FliS is a flagellar secretion chaperone, and the target studied here, which may represent a single domain of the protein, came from Gammaproteobacteria. Its binding site was a largely helical surface of mixed hydrophobic and polar character, against which variants of a 117-residue nanobody were compared. All structures and binding effects described below were computed, and none was measured.

Target sequence: MSPSSAALKQYAAVQVQSSVSEASPHRLTAMLFDGAIERINQAKGHMQRGELARQGELISAAMAIVAELAGSLNRDVAPQFVDHLDGLYDYIQRRLLEANRRQDLALLDEAGRLLGTVAEAWHAIGPDRPSAARAGA

Starting nanobody: QLQLVESGGGLVQAGGSMRLSCAASGFTFPPDMGWHRQAPGKQRELVAKIFLTVTEYDDSVKGRFTISRDNTKNTVYLQMNSLKVEDTAVYYCAAKIYRSGESYEYWGQGTQVTVSS

Predicted complex (target, then binder):
Amino acid sequence: MSPSSAALKQYAAVQVQSSVSEASPHRLTAMLFDGAIERINQAKGHMQRGELARQGELISAAMAIVAELAGSLNRDVAPQFVDHLDGLYDYIQRRLLEANRRQDLALLDEAGRLLGTVAEAWHAIGPDRPSAARAGA
Amino acid sequence: QLQLVESGGGLVQAGGSMRLSCAASGFTFPPDMGWHRQAPGKQRELVAKIFLTVTEYDDSVKGRFTISRDNTKNTVYLQMNSLKVEDTAVYYCAAKIYRSGESYEYWGQGTQVTVSS
Repeated sequence: MSPSSAALKQYAAVQVQSSVSEASPHRLTAMLFDGAIERINQAKGHMQRGELARQGELISAAMAIVAELAGSLNRDVAPQFVDHLDGLYDYIQRRLLEANRRQDLALLDEAGRLLGTVAEAWHAIGPDRPSAARAGA
Repeated sequence: QLQLVESGGGLVQAGGSMRLSCAASGFTFPPDMGWHRQAPGKQRELVAKIFLTVTEYDDSVKGRFTISRDNTKNTVYLQMNSLKVEDTAVYYCAAKIYRSGESYEYWGQGTQVTVSS
């Protein structure tokens, strides 16, 4: 098991335990969003520096987190929302994969922006977001 | 196939208000919807977008226009206040759907908004 895969599994396990103790699947999902976005941002830095091994590890970890997001939402959400979100997560994963293969910062930025928009929408639904979603650009 | 039908356009005096509606049918109600407009001789431009509760506005309409959605009616609204002559355009409802690793945009037929001075 690679170090990044082990770290991801440890992170996920901790988040599940925290979710159970706080009784909020919403919060677990929010933390997964943050983890994926953080890894995408770190991968951008490595891509700019040509550090391909680290770039690939971080992109793979982000893709695994997005796959977990897709799997964890399927049973609890209205079919309309789940269908659209599953499609979007698939699109994001494909953008991440292609960005890694081509060293393409624009594709990485697109994936990060889309995931960020979904994360913002998720926070706005839950009770942990006291203010209305900010106007994004 | 997703179909979008706009309504509510027409003639209004500057300073007035108007609400556009966009009814979605044919597929599940997309969370990613918006309004664009096209003035004569200009390119189509984004006016407002909504993804669930998250909204985004073009700077020229911030504070005057409000996008909202009613999931029970499968309808997106654009409330336009303090209308100006430069808001005159055909307004289009749009949706973006992600499926099979691709993105697809769907458009309504448009509704004319004319603001007279």

Residues were numbered sequentially along each chain, without an antibody scheme. In the starting binder, CDR1 met target Q80 and H84 through T28 and P31. In CDR2, F51 lay against target T117 and V118, L52 against target F81 and A121, and V54 against target E120 and A121. In CDR3, I97 contacted target H84, Y98 covered target G87, L88 and Y91, and the G101 backbone hydrogen-bonded to target D90. Each mutant was made from, and compared with, the best design so far, termed the template.

## Positions 97 and 100

According to the prediction, the mutant carrying I to T at position 97 and S to G at position 100 bound worse than the starting template. In CDR3, I97 had rested on target H84, while S100 only grazed target D90 and R94. The mutant could not be placed reliably. Reduced hydrophobic contact or a more flexible loop may have been responsible, and neither change was kept.

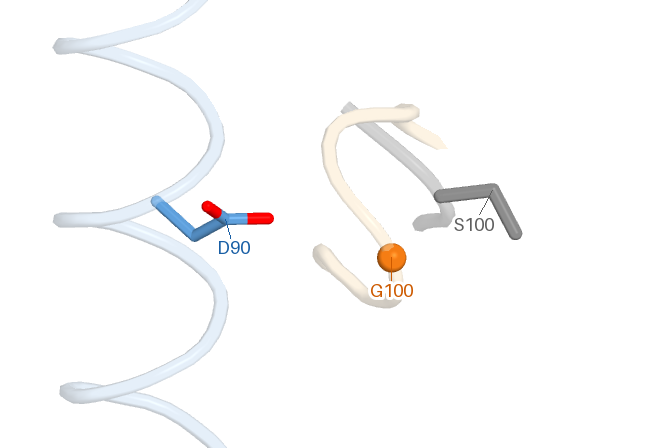
S to G at position 100 is shown near target D90, with the old side chain in gray, the new residue in orange and the target in blue. Only one of the repeated predictions is pictured each time, with dashes for its possible hydrogen bonds; the description keeps to bonds found in a majority of the models.

## Position 27

Grafting F to N at position 27 onto the template improved its predicted grip. In CDR1, F27 had made no persistent target contact, whereas N27 formed a backbone hydrogen bond to target Q80. Since the bond involved the main chain, asparagine may have helped by letting the loop settle differently. This mutant became the template.

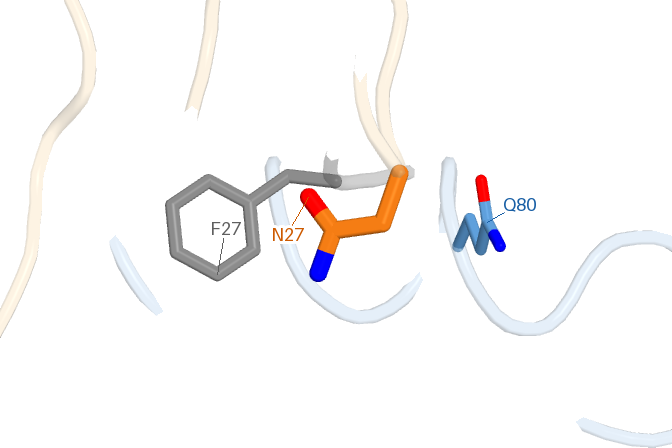
F to N at position 27 is shown beside target Q80.

## Position 51

For F to T at position 51, binding was expected to fall sharply. This CDR2 phenylalanine had lain against target L88, T117 and V118, and no dependable pose emerged without it. Threonine was probably too short and polar to cover that largely hydrophobic patch. The template was retained.

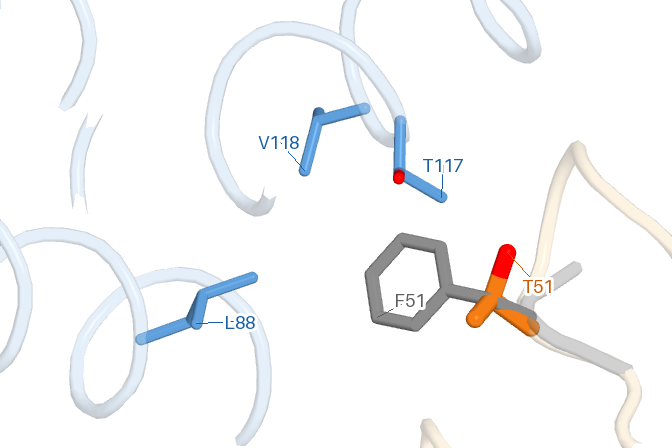
F to T at position 51 is overlaid on the template pose with target L88, T117 and V118.

## Positions 29 and 52

With F to N at position 29 and L to Y at position 52, the prediction was for greatly weakened binding. Binder F29 had only brushed target H84, but binder L52 had fitted against target F81 and A121. The mutant had no well-defined placement. Tyrosine may have been too bulky for the space leucine occupied, although a structural role for F29 in CDR1 was also possible. Both changes were discarded.

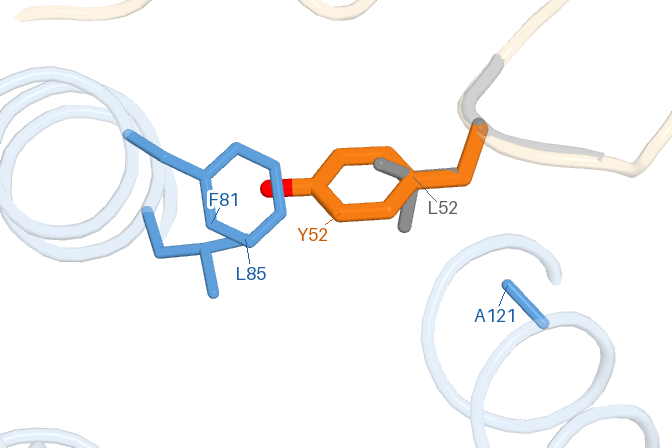
L to Y at position 52 is overlaid on the template pose with target F81, L85 and A121.

## Positions 53 and 103

Within the binder, T to Y at position 53 and S to A at position 103 together increased predicted affinity. In CDR2, T53 had scarcely reached target A121 and A124, whereas the longer tyrosine lay against target I125. In CDR3, alanine contacted target Y91 as serine had. Either the extended reach or the less polar contact could have helped, and both changes entered the template.

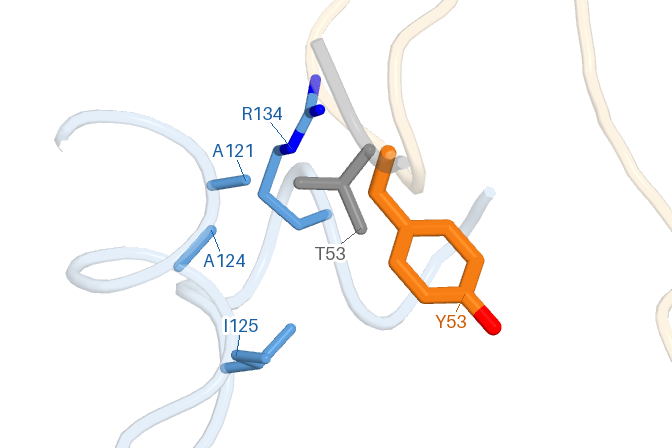
T to Y at position 53 is shown with target A121, A124, I125 and R134.

## Positions 30 and 31

After P to A at position 30 and P to A at position 31, computed binding was much weaker. Both CDR1 prolines had leaned on target H84, a contact that only A31 preserved. The pose shifted: binder F29 gained target Q80 and F81, and binder L52 gained target V118, but target H84 lost its hydrogen bond with binder T28 and its contact with binder I97. Proline restricts the backbone, so one or both may have held the loop in shape. The template stood.

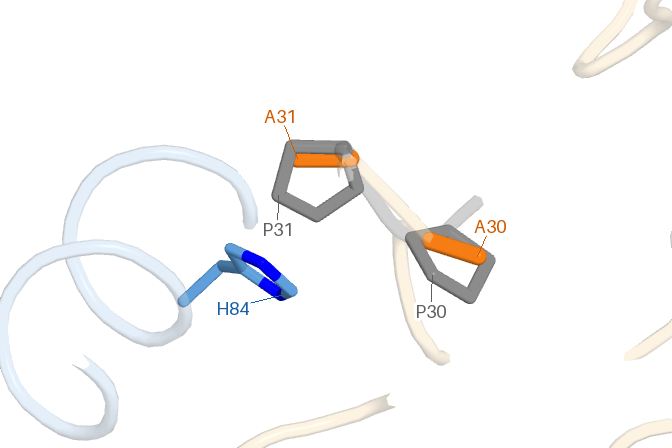
P to A at positions 30 and 31 is shown around target H84, with the old binder overlaid on the new pose.

## Leucine at position 51

According to the prediction, the mutant with F to L at position 51 bound better than the template. Phenylalanine had touched target L88, T117, V118 and A121, of which leucine kept L88 and T117. Binder L52 took up target V118, while binder Y98 lost target L114. The smaller, still hydrophobic residue perhaps let CDR2 seat more comfortably, suggesting that fit mattered more than breadth of contact. The change was carried forward.

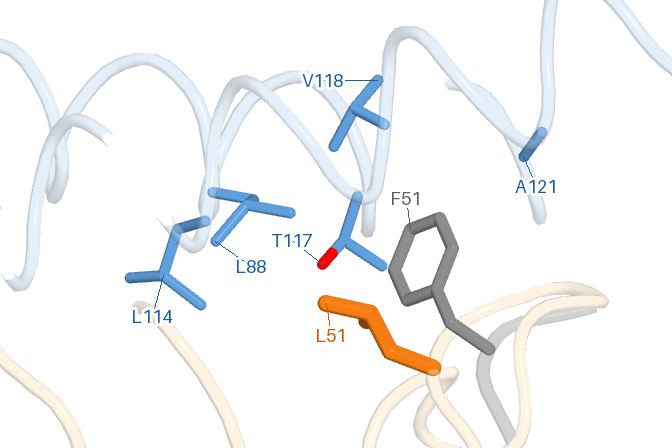
F to L at position 51 is shown among target L88, L114, T117, V118 and A121.

## Position 101

Introducing G to Y at position 101 loosened the template's modelled grip. This CDR3 glycine had lightly touched target D90, Y91 and R94. Tyrosine lay against target R94, but binder L51 lost target L88, and binder Y98 exchanged target G87 for L114. The added bulk appeared to disturb packing elsewhere, and glycine was kept.

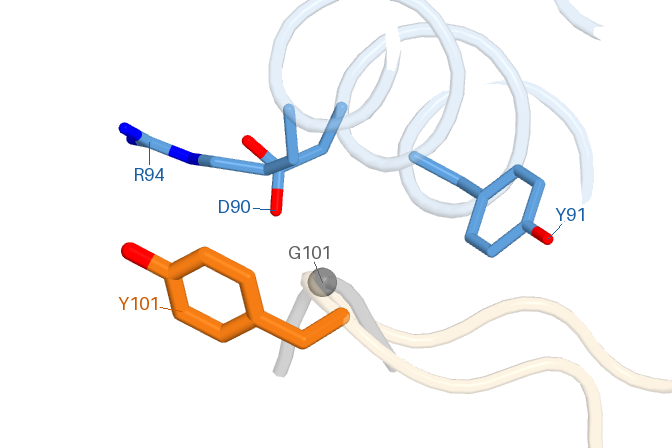
G to Y at position 101 is shown with target D90, Y91 and R94.

## Positions 30 and 98

For P to G at position 30 with Y to K at position 98, binding was expected to drop steeply. Binder P30 had only skimmed target H84, whereas binder Y98 had spread over target G87, L88 and Y91. No reliable pose was obtained. Charged lysine was plausibly a poor substitute for an aromatic ring on that surface, and glycine may also have slackened CDR1. Neither change was adopted.

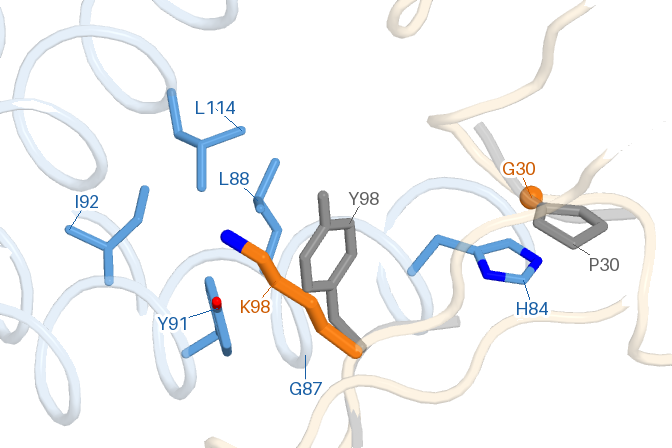
P to G at position 30 and Y to K at position 98 are overlaid on the template pose near target H84, G87, L88 and Y91.

## Positions 31 and 53

The combination of P to L at position 31 and Y to N at position 53 was predicted to improve binding. Where proline had contacted only target H84, leucine reached target F81, H84 and L85, a surface suited to its longer hydrophobic side chain. Binder Y53, in this template only marginally touching target A121, gave way to an asparagine resting on target L8 and A121. The contributions were not separated, and both changes joined the template.

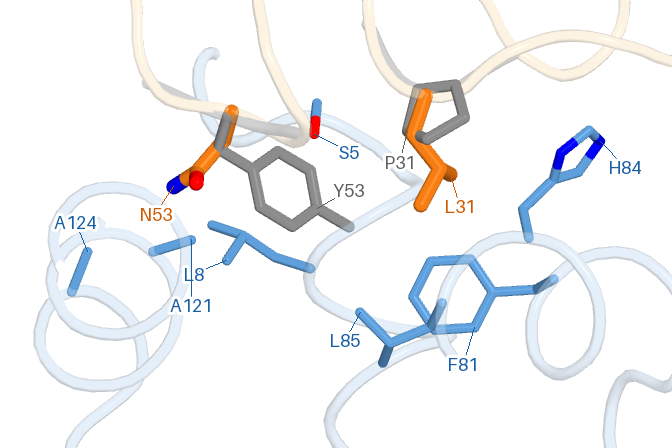
P to L at position 31 and Y to N at position 53 are shown near target L8, F81, H84, L85 and A121, with the old binder overlaid on the new pose.

## Positions 101 and 103

Within CDR3, G to Y at position 101 and A to E at position 103 greatly decreased predicted affinity. Tyrosine traded the glycine's backbone hydrogen bond to target D90 for contact with target R94, and again binder L51 lost target L88 and binder Y98 lost target G87. Alanine had rested on target Y91, whereas glutamate lay near the similarly charged target E110. Repulsion probably added to the cost of tyrosine, although that change had been tested alone only on an earlier template. Both were dropped.

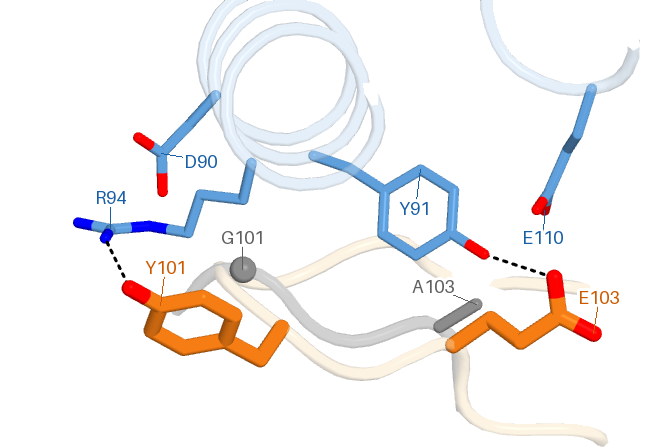
G to Y at position 101 and A to E at position 103 are shown with target D90, Y91, R94 and E110.

## Phenylalanine 51 with valine 53

After L to F at position 51 and N to V at position 53, modelled binding was far weaker. Phenylalanine kept target L88 and T117 and added V118, which binder L52 lost. Valine gave up the asparagine's packing against target L8 and A121, merely grazing A121 and A124. Crowding within CDR2 and the lost packing may both have contributed. The template was unchanged.

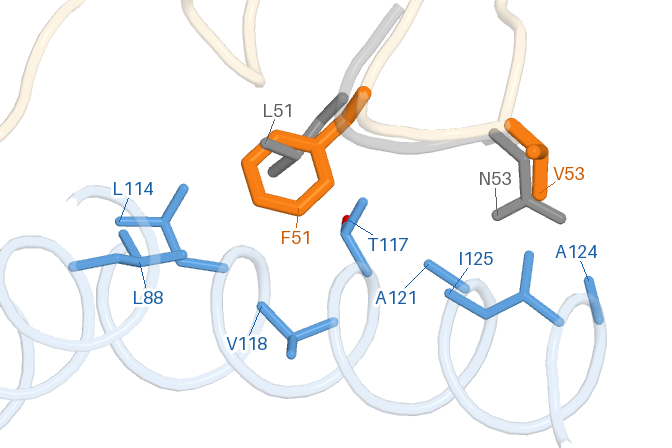
L to F at position 51 and N to V at position 53 are shown near target L88, T117, V118, A121 and A124.

## Phenylalanine 51 with proline 53

According to the prediction, L to F at position 51 with N to P at position 53 gave a much poorer binder, and the template was kept. Phenylalanine added target L114 to L88 and T117, while proline touched target L8 and A121 as asparagine had. These contacts did not explain the decline, although proline may have strained the CDR2 backbone.

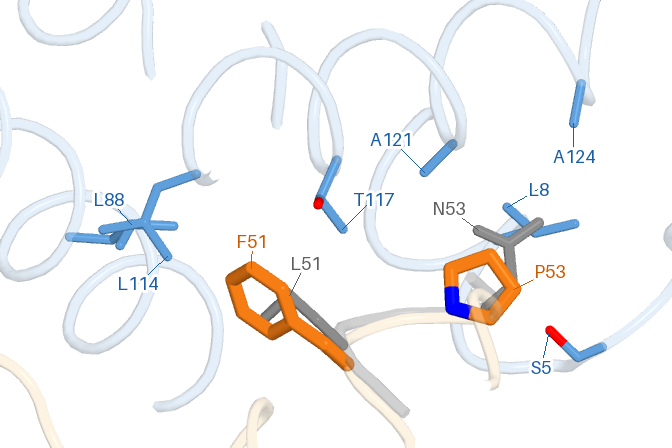
L to F at position 51 and N to P at position 53 are shown near target L8, L88, L114, T117 and A121.

## Glycine at position 51

Grafting L to G at position 51 onto the template severely loosened its predicted grip. The side chain that had met target L88 and T117 was gone, and the binder could no longer be positioned with confidence. As with threonine, the patch was presumably left uncovered. Leucine was retained.

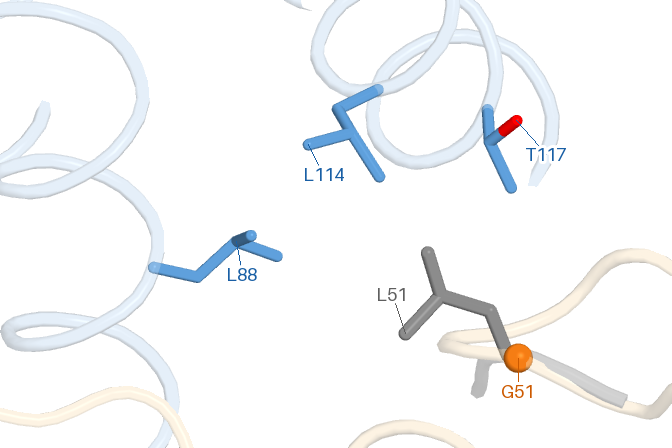
L to G at position 51 is overlaid on the template pose with target L88, L114 and T117.

## Position 102

For E to I at position 102, binding was expected to hold at about the same level. Both residues made only glancing contact with target Y91, so this CDR3 side chain probably contributed little to the interface, whether charged or hydrophobic. The template kept glutamate.

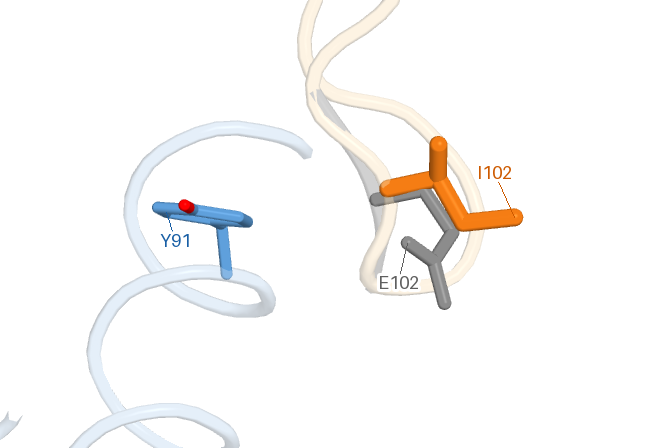
E to I at position 102 is shown beside target Y91.

## Isoleucine 51 with serine 53

With L to I at position 51 and N to S at position 53, predicted binding was essentially unchanged. Isoleucine kept target T117 but lost L88, while serine lost target L8 and only brushed A121. The reduced contact did not account for this tolerance, although isoleucine preserved the size and hydrophobicity of leucine. The template was not replaced.

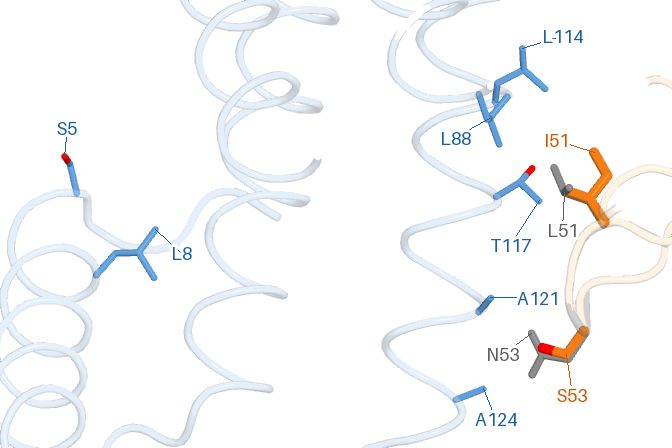
L to I at position 51 and N to S at position 53 are shown near target L8, L88, T117 and A121.

## Leucine 30 with glutamine 98

Within the binder, P to L at position 30 and Y to Q at position 98 greatly decreased computed affinity. Proline had lain at the edge of target H84, and tyrosine across target G87, L88 and Y91, but the mutant yielded no trustworthy pose. Glutamine, like lysine, lacks a broad aromatic face, which may explain the loss. Both had accompanied removal of binder P30, however, so the cause remained unresolved. Neither change was kept.

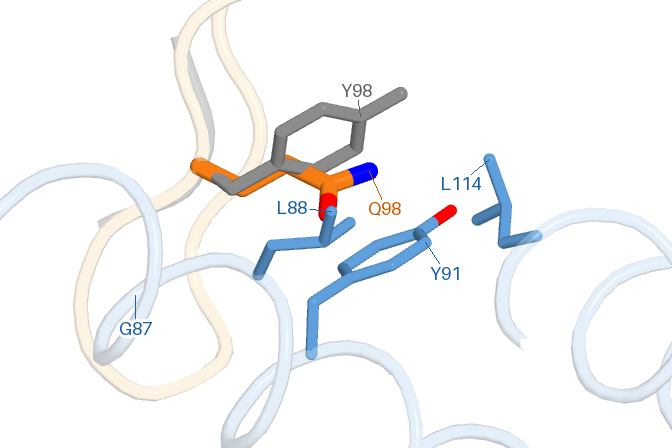
Y to Q at position 98 is overlaid on the template pose with target G87, L88, Y91 and L114.

## The final design and the preferences of the site

The best design overall carried F to N at position 27, P to L at position 31, F to L at position 51, T to N at position 53 and S to A at position 103. It was predicted to bind far better than the start, with a confidently modelled interface.

Final nanobody: QLQLVESGGGLVQAGGSMRLSCAASGNTFPLDMGWHRQAPGKQRELVAKILLNVTEYDDSVKGRFTISRDNTKNTVYLQMNSLKVEDTAVYYCAAKIYRSGEAYEYWGQGTQVTVSS

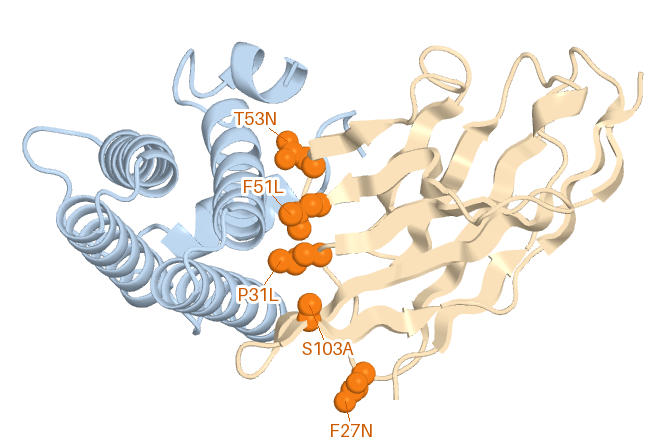
The whole final complex is shown with the target in pale blue, the binder in pale orange and the side chains that differ from the start as orange spheres.

The predictions favored medium-sized aliphatic side chains against the helices: binder L31 on target F81, H84 and L85, binder L51 on target L88 and T117, and binder L52 on target F81, V118 and A121. The evidence was clearest at position 51, where leucine outranked phenylalanine and isoleucine was tolerated in a paired change. Binder Y98 supplied an aromatic face to target G87, L88 and Y91, while binder V54 and I97 extended the hydrophobic contact.

Around this core, the favored binder made hydrogen bonds from N27, T28 and G101 to target Q80, H84 and D90, respectively. It kept proline at position 30 and a small, uncharged residue at 103, whereas asparagine or serine appeared acceptable at 53, and position 102 tolerated isoleucine. Binder K49 remained near the like-charged target R113, a pairing that was never tested.

The predictions directly disfavored glycine or threonine at binder position 51 and tyrosine at 101. On the less certain evidence of paired changes, they also argued against tyrosine at 52, glutamate at 103, and replacement of binder P30, I97 or Y98.